# Recognition of an IrrE N-terminal-like domain-containing protein by a nanobody

The starting design was a nanobody of 112 residues, set against a largely helical surface of its target, an IrrE N-terminal-like domain-containing protein. The structures and binding effects described here all came from computation, not from experiment.

Target sequence: MIRQRFILSKYDWNCMVYYAVDTYYTEEILDYMHSIGCDGNMLRTAYDNINSGNLNTGVTYSNFGTRETVMVIALTSSPKEFAKSWRHECGHMATHICQALGIDPYGEEIQYIGDDIVEKTWEYAKSLLCECDCCKNKVKHLIR

Starting nanobody: EVQLVESGGGLVQAGGSLRLSCVASGITLSGSLMAWYRQPPGNERDWVATIARRSPYYADSVKGRFTVSRDNAKNTLYLQMNSLEPEDTATYYCWDNDKRIWGQGTLVTVSS

This is the structural model for those sequences.
Amino acid sequence: MIRQRFILSKYDWNCMVYYAVDTYYTEEILDYMHSIGCDGNMLRTAYDNINSGNLNTGVTYSNFGTRETVMVIALTSSPKEFAKSWRHECGHMATHICQALGIDPYGEEIQYIGDDIVEKTWEYAKSLLCECDCCKNKVKHLIR
Amino acid sequence: EVQLVESGGGLVQAGGSLRLSCVASGITLSGSLMAWYRQPPGNERDWVATIARRSPYYADSVKGRFTVSRDNAKNTLYLQMNSLEPEDTATYYCWDNDKRIWGQGTLVTVSS
């Protein structure tokens, strides 16, 4: 599992991203989600998703009050499936930021939020978008 | 038949303590995500606490007062409730997330 923290400074928004997640990491991720306010049925739903063992899935939880997000991208069956999962979860985070800050989700700003998330996550995501031996080896070193 | 049976409920004064038990039969609790919920009179069922394989999680209203634990040898889930308040009055239910089953509930009444 790869772990990344970043801040979207324009929005004072804190994000934790977990990449290449399998069931071994379920409780580490639940611990973090709970620490930022995920509880009850939301925590149970996150458990079901993360602990399912299903490929090509993900979870995004945000605490609007504290401006915090956890993004979880499970193991994927191909770089194309990673691109889809990554785009999908980034879309959730952008929507959550719009909801929390009263930004029109039908305007242009949600697109710029999405661009900022892509820029912040690119250095990790780019190695998961490729099947070459170089990128596979880089991913192996990052999972440590 | 697969069952969860709660016990340990009763009448207690504010500031008192109770320990609830949830005994499983026909299933093994080890490795399951287990939870306690409560239903106050005339209200929806509210989440209280969850225990995964090792880590416990608590609703803010009970954090520091309630402790969830599991004894795999006895196939039993526990809820230790300390510093009870009248707002804790509810029927308490055990939930096994992996099997998707509820217990029948045990009533807790906290008097002032």

Numbering runs sequentially along each chain, without an antibody scheme. The nanobody's CDR2 loop, from Ala52 to Ser55, lay against target Glu27, with Ser55 also hydrogen-bonded to target Asp31. Further along, Tyr57 rested on target Leu30, Asp31, His34 and Leu43, and the backbone of Tyr58 bonded to that histidine. In CDR1, Leu33 touched target Tyr47. From the framework, Tyr37 hydrogen-bonded to target Arg44, and Trp47 covered target Asp39 and Gly40. In CDR3, Asn97 and Arg100 engaged target Asp48, both lying close to target Arg44.

Every change below was made in the nanobody and compared with the parent sequence, meaning the best design up to that step.

Step 1. The change p.Leu33Val was predicted to weaken binding greatly. Leucine had lain against the ring of target Tyr47, whereas the valine variant could not be placed reliably on the target. Valine is also hydrophobic, but it is a carbon shorter and branches next to the backbone, so it may have fallen short of the ring. The starting design remained the parent sequence.

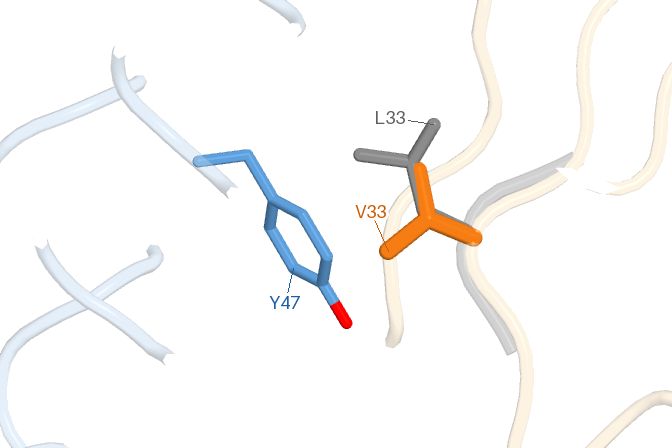
The change p.Leu33Val near target Tyr47, overlaid on the parent's pose, with the old side chain gray, the new one orange and target residues blue. Throughout, dashed lines are the polar contacts of just the one model drawn; the text follows the consensus of the predictions, so the two can differ.

Step 2. Together, p.Leu33Thr/p.Ser55Phe/p.Asn97Glu/p.Arg100Gly were predicted to destabilize the complex severely, and none was kept. No dependable pose emerged. The set removed the leucine from target Tyr47, the serine hydroxyl from target Glu27 and Asp31, and the arginine's salt bridge from target Asp48. It also put an acid where Asn97 had bonded to that aspartate. Any of these could have done harm, and their effects could not be separated.

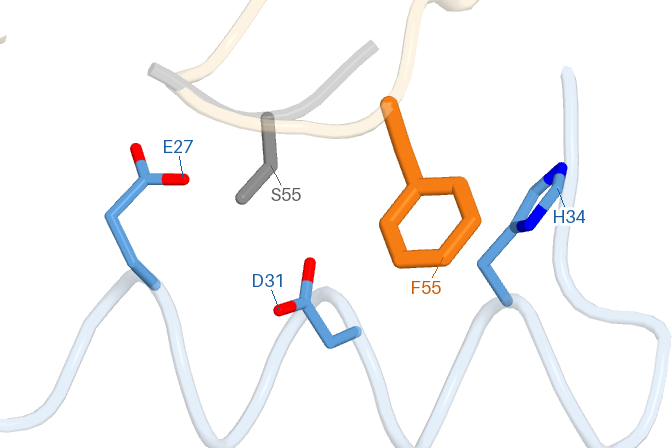
The change p.Ser55Phe with target Glu27, Asp31 and His34.

Step 3. On its own, p.Leu33Thr was predicted to weaken binding sharply and was discarded. The leucine's contact with target Tyr47 gave way to an uncertain pose. Threonine has roughly valine's shape with added polarity, so it probably suffered from the same short reach. This change was enough to produce a large loss, although that did not clear its three companions in step 2.

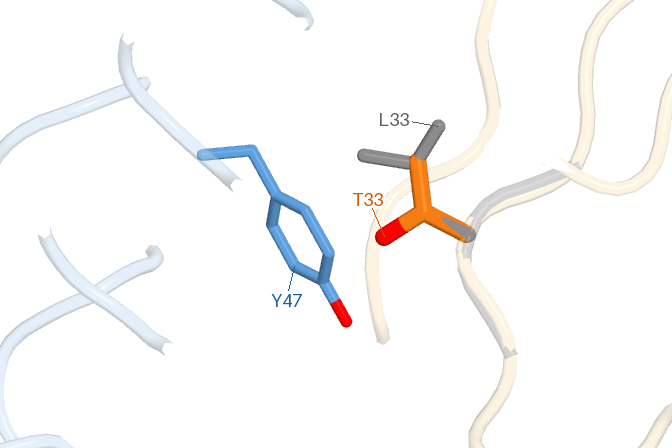
The change p.Leu33Thr beside target Tyr47, overlaid on the parent's pose.

Step 4. The change p.Leu33Trp was predicted to strengthen binding. Where leucine had met only target Tyr47, the indole spread across target Leu30, Leu43, Arg44 and Tyr47. Two leucines, an aromatic ring and the aliphatic stem of an arginine offer considerable nonpolar surface, and covering more of it was the likely source of the gain. This variant became the parent sequence.

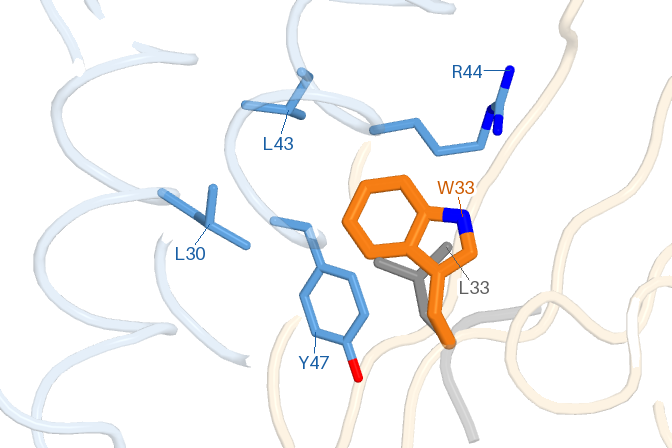
The change p.Leu33Trp among target Leu30, Leu43, Arg44 and Tyr47.

Step 5. With p.Asn97Gln, the complex was predicted to be strongly destabilized, and the parent sequence stood. Asparagine had leaned on target Arg44 and hydrogen-bonded to target Asp48. Glutamine carries the same amide one methylene further out, yet the variant had no trustworthy pose. The contacts did not explain so large an effect.

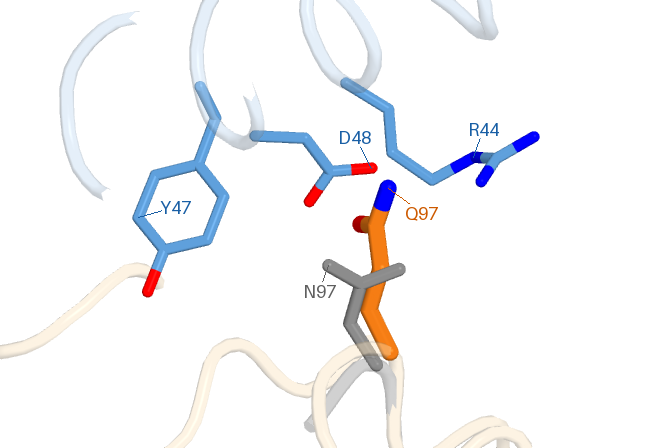
The change p.Asn97Gln near target Arg44, Tyr47 and Asp48, overlaid on the parent's pose.

Step 6. The combination p.Ser32Arg/p.Trp33Leu/p.Arg54Asn/p.Asn97Gln was predicted to stabilize the complex, and all four changes were carried forward. Gln97 now hydrogen-bonded to both target Arg44 and Asp48, as an amide with donor and acceptor groups can, and lay against target Arg44 and Tyr47. The restored Leu33 touched only target Tyr47, while framework Tyr37 gained a hydrogen bond and packing with target Arg44, and framework Trp47 reached target Leu43. Asn54 kept the backbone bond to target Glu27 but lost the arginine's packing there. Position 32 made no steady contact before or after.

No single change could be credited, but the contrast with step 5 showed that the effect of glutamine depended on its surroundings. One possibility was that Trp33 and Gln97 competed for room around target Arg44 and Tyr47.

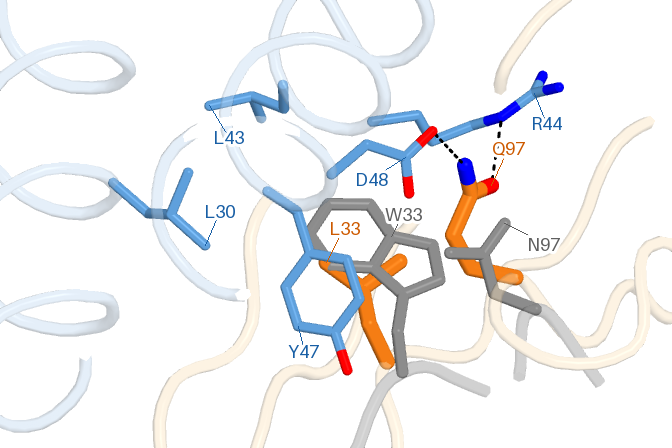
The changes p.Trp33Leu/p.Asn97Gln with target Leu30, Leu43, Arg44, Tyr47 and Asp48.

Step 7. The change p.Ser55Val was predicted to weaken binding markedly and was not retained. Serine had bonded to target Glu27 through its backbone and to both target Glu27 and Asp31 through its hydroxyl. With valine, the pose was unresolved. A branched hydrocarbon cannot donate hydrogen bonds, and it would probably have crowded the two carboxylates while shielding them from water.

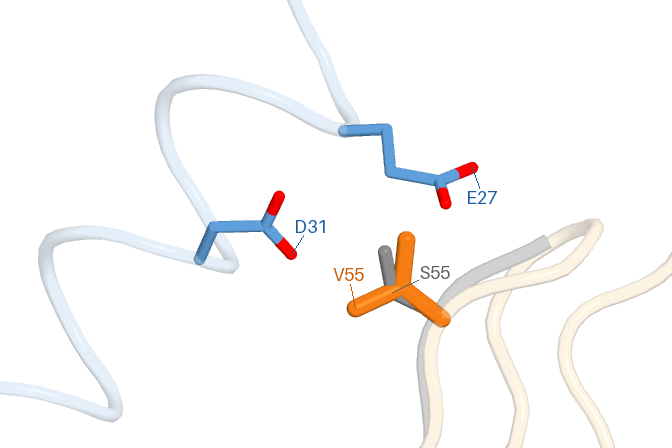
The change p.Ser55Val near target Glu27 and Asp31, overlaid on the parent's pose.

Step 8. Introducing p.Ala52Leu was predicted to strengthen binding, giving a new parent sequence. Alanine had only grazed target Glu27 and Leu30, whereas leucine settled against target Thr26, Glu27 and Tyr47. Nanobody Arg53 gained packing and a salt bridge with target Glu27. In exchange, the backbones of Arg53 and Asn54 lost their bonds to that glutamate, and Tyr57 lost one to the backbone of target Asp31. Filling an underused space, perhaps helped by the new ion pair, appeared to outweigh those losses.

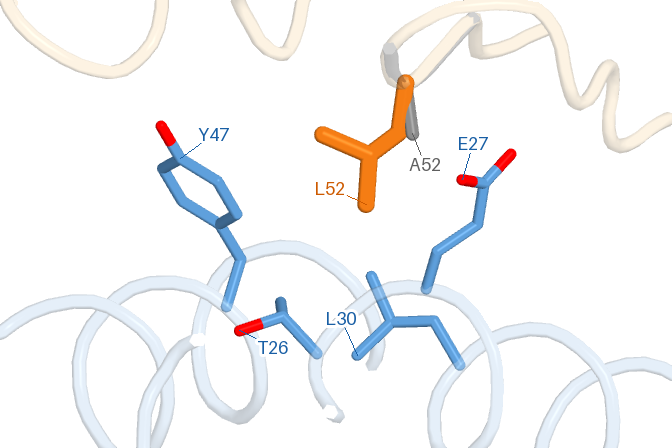
The change p.Ala52Leu with target Thr26, Glu27, Leu30 and Tyr47.

Step 9. The change p.Leu52Phe was predicted to stabilize the complex and was adopted. The ring kept leucine's contacts with target Thr26, Glu27 and Tyr47 and added target Leu30. Nanobody Arg53 traded its salt bridge for hydrogen bonds to the backbone of target Thr23 and Tyr24, and Asn54 recovered its backbone bond to target Glu27. A flat aromatic side chain seemed to fill this space more completely while letting the loop lie well against the helix.

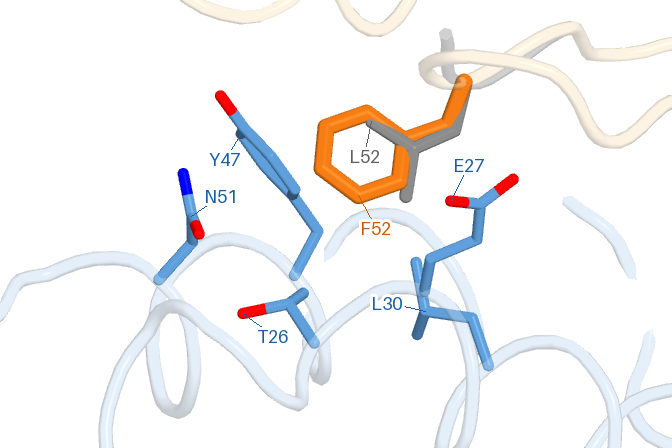
The change p.Leu52Phe with target Thr26, Glu27, Leu30, Tyr47 and Asn51.

Step 10. For p.Tyr57Met, binding was predicted to weaken substantially, so tyrosine stayed. It had rested on target Leu30, Asp31, His34 and Leu43 while hydrogen-bonding to the aspartate. The methionine variant found no convincing pose. Flexible and lacking both ring and hydroxyl, methionine presumably could not serve the nonpolar and polar parts of this patch at once.

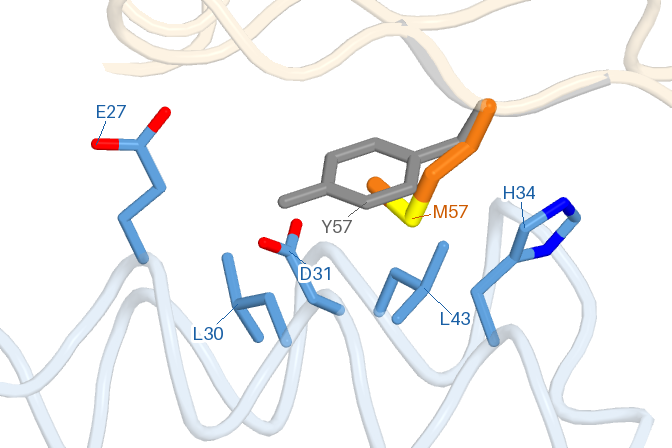
The change p.Tyr57Met near target Glu27, Leu30, Asp31, His34 and Leu43, overlaid on the parent's pose.

Step 11. The change p.Leu33Ala was predicted to destabilize the complex greatly and was dropped. A lone methyl group replaced the side chain that had reached target Tyr47, and the pose became unreliable. Since alanine has no branch, insufficient length was the simplest explanation it shared with valine and threonine. Even with Phe52 and Gln97 touching the same target ring, position 33 still mattered.

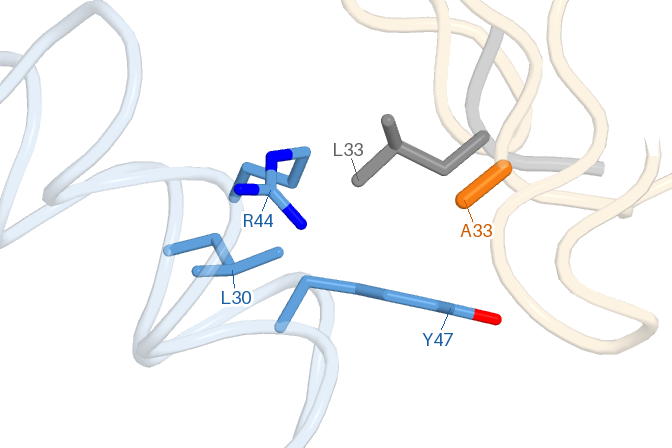
The change p.Leu33Ala with target Leu30, Arg44 and Tyr47.

Step 12. The change p.Phe52Trp was predicted to weaken binding drastically, and phenylalanine was retained. The nanobody was modelled in a different pose. Position 52 left target Thr26, Glu27, Leu30 and Tyr47 for target Leu75, Leu128 and Leu142, with a hydrogen bond to the backbone of target Thr76. The indole was probably too large for the original space, and its new contacts belonged to a much less favored arrangement.

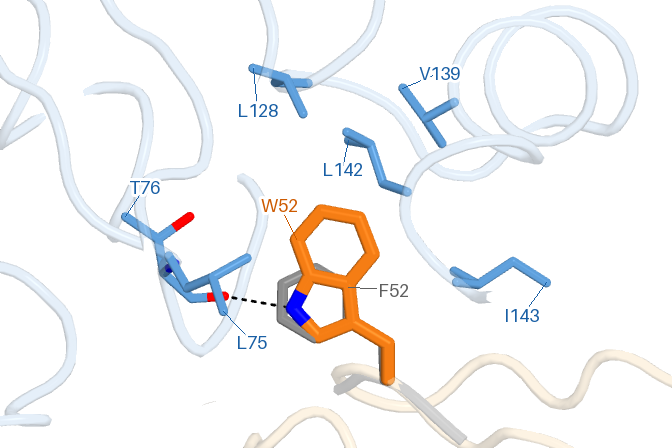
The change p.Phe52Trp with target Leu75, Thr76, Leu128 and Leu142, the parent overlaid on the variant's pose.

Step 13. With p.Phe52Val, binding was predicted to weaken, leaving the parent sequence in place. Valine still touched target Leu30 and Tyr47 but no longer met target Thr26 or Glu27. Nanobody Arg53, Asn54 and Ser55 lost hydrogen bonds to target Tyr24, Glu27 and Asp31, respectively. New contacts from Leu33 to target Arg44 and Tyr47, and from Arg53 to target Thr26, did not compensate. The smaller side chain apparently underfilled the site and let the loop shift.

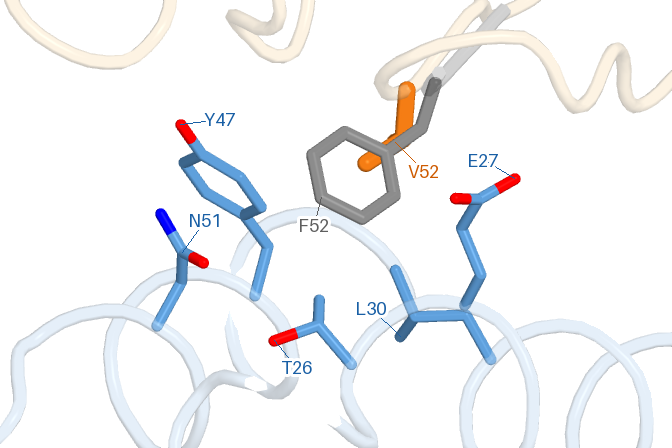
The change p.Phe52Val with target Thr26, Glu27, Leu30, Tyr47 and Asn51.

Step 14. The change p.Leu33Tyr was predicted to leave binding about the same and was not carried forward. Tyrosine extended leucine's contact with target Tyr47 to target Leu30 and Arg44, and hydrogen-bonded to the arginine's backbone. However, framework Tyr37 lost its bond to target Asn41 and its packing on target Arg44, while framework Trp47 lost touch with target Leu43. The gains and losses may have cancelled.

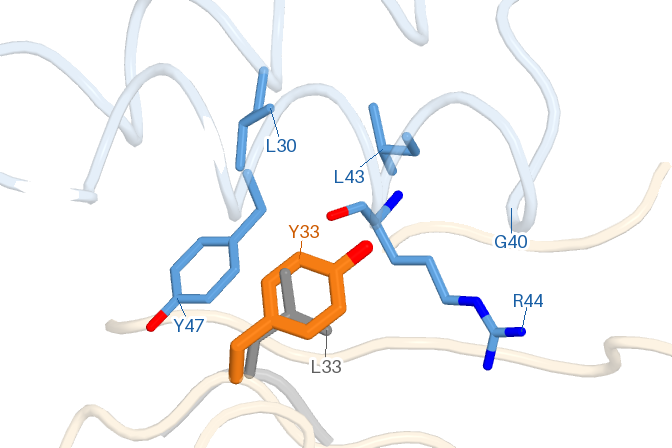
The change p.Leu33Tyr with target Leu30, Gly40, Leu43, Arg44 and Tyr47.

Step 15. The change p.Ser55Glu was predicted to destabilize the complex heavily and was set aside. Serine's hydrogen bonds to target Glu27 and Asp31 were replaced by no well-defined pose. A third carboxylate beside these two acids would be expected to repel them. Like valine, glutamate is also larger than serine and lacks its hydroxyl, which suggested a need for a small donor.

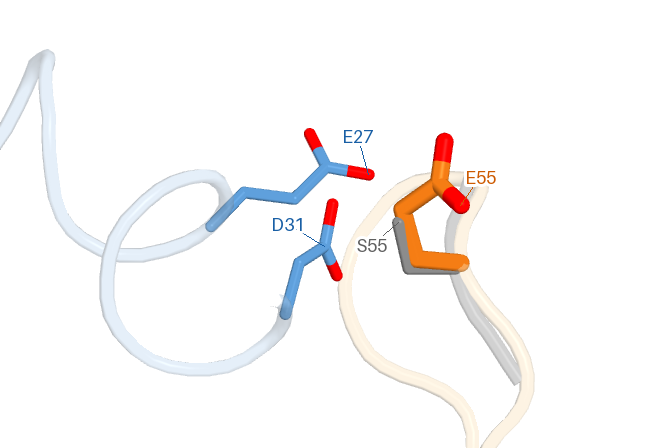
The change p.Ser55Glu near target Glu27 and Asp31, overlaid on the parent's pose.

Step 16. Under p.Tyr58Thr, the predicted stability of the complex hardly moved, and the parent sequence was kept. Tyr58 had bonded to target His34 through its backbone, whereas threonine only brushed the histidine. Neither the ring nor that bond seemed essential, in contrast to the demands of neighboring position 57.

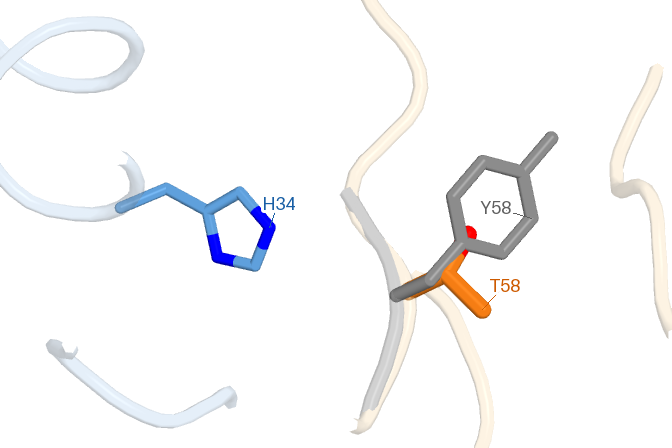
The change p.Tyr58Thr beside target His34.

Step 17. The change p.Leu33Phe was predicted to have little effect on binding, and leucine remained. Phenylalanine reached target Leu30, Leu43 and Arg44 as well as Tyr47, the same set that tryptophan had covered in step 4. The contacts did not show why this brought no gain, though Phe52 and Gln97 now touched much of that surface and may have left less to add.

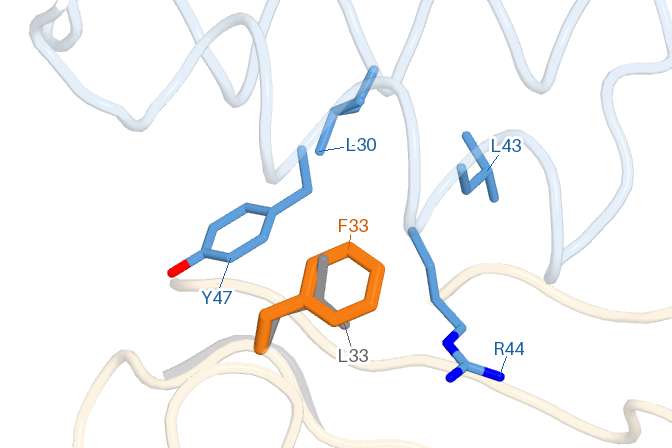
The change p.Leu33Phe among target Leu30, Leu43, Arg44 and Tyr47.

The best design overall was the one from step 9, which differed from the start by p.Ser32Arg/p.Ala52Phe/p.Arg54Asn/p.Asn97Gln. It had a confidently modelled interface and was predicted to bind far more strongly than the starting design.

Final nanobody: EVQLVESGGGLVQAGGSLRLSCVASGITLSGRLMAWYRQPPGNERDWVATIFRNSPYYADSVKGRFTVSRDNAKNTLYLQMNSLEPEDTATYYCWDQDKRIWGQGTLVTVSS

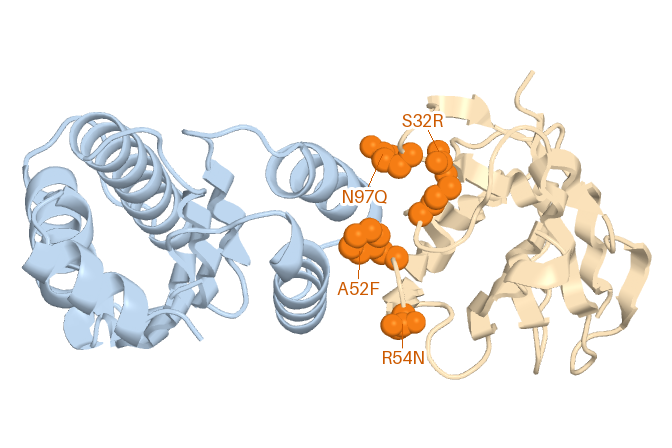
The whole final complex, with the target pale blue, the nanobody pale orange and side chains that differ from the start as orange spheres.

For this target, the predictions favor hydrophobic cover of its Leu30, Leu43 and Tyr47, bordered by hydrogen bonds to its charged residues. Nanobody position 52 does best with phenylalanine, since alanine, valine and leucine offer less and tryptophan displaces the pose. Position 33 calls for leucine or an aromatic residue, and alanine, valine and threonine are best avoided. Position 55 favors a small hydroxyl donor facing target Glu27 and Asp31, rather than a hydrophobic or acidic group. Position 57 favors tyrosine's ring and hydroxyl over methionine, while position 58 tolerates threonine.

Around target Arg44 and Asp48, the preferred model uses an amide at nanobody position 97, supported by Tyr37 and the Arg100 salt bridge, neither of which was tested alone. Glutamine at 97 is favored only as part of the combination that included Leu33, and is best avoided as a lone change beside Trp33.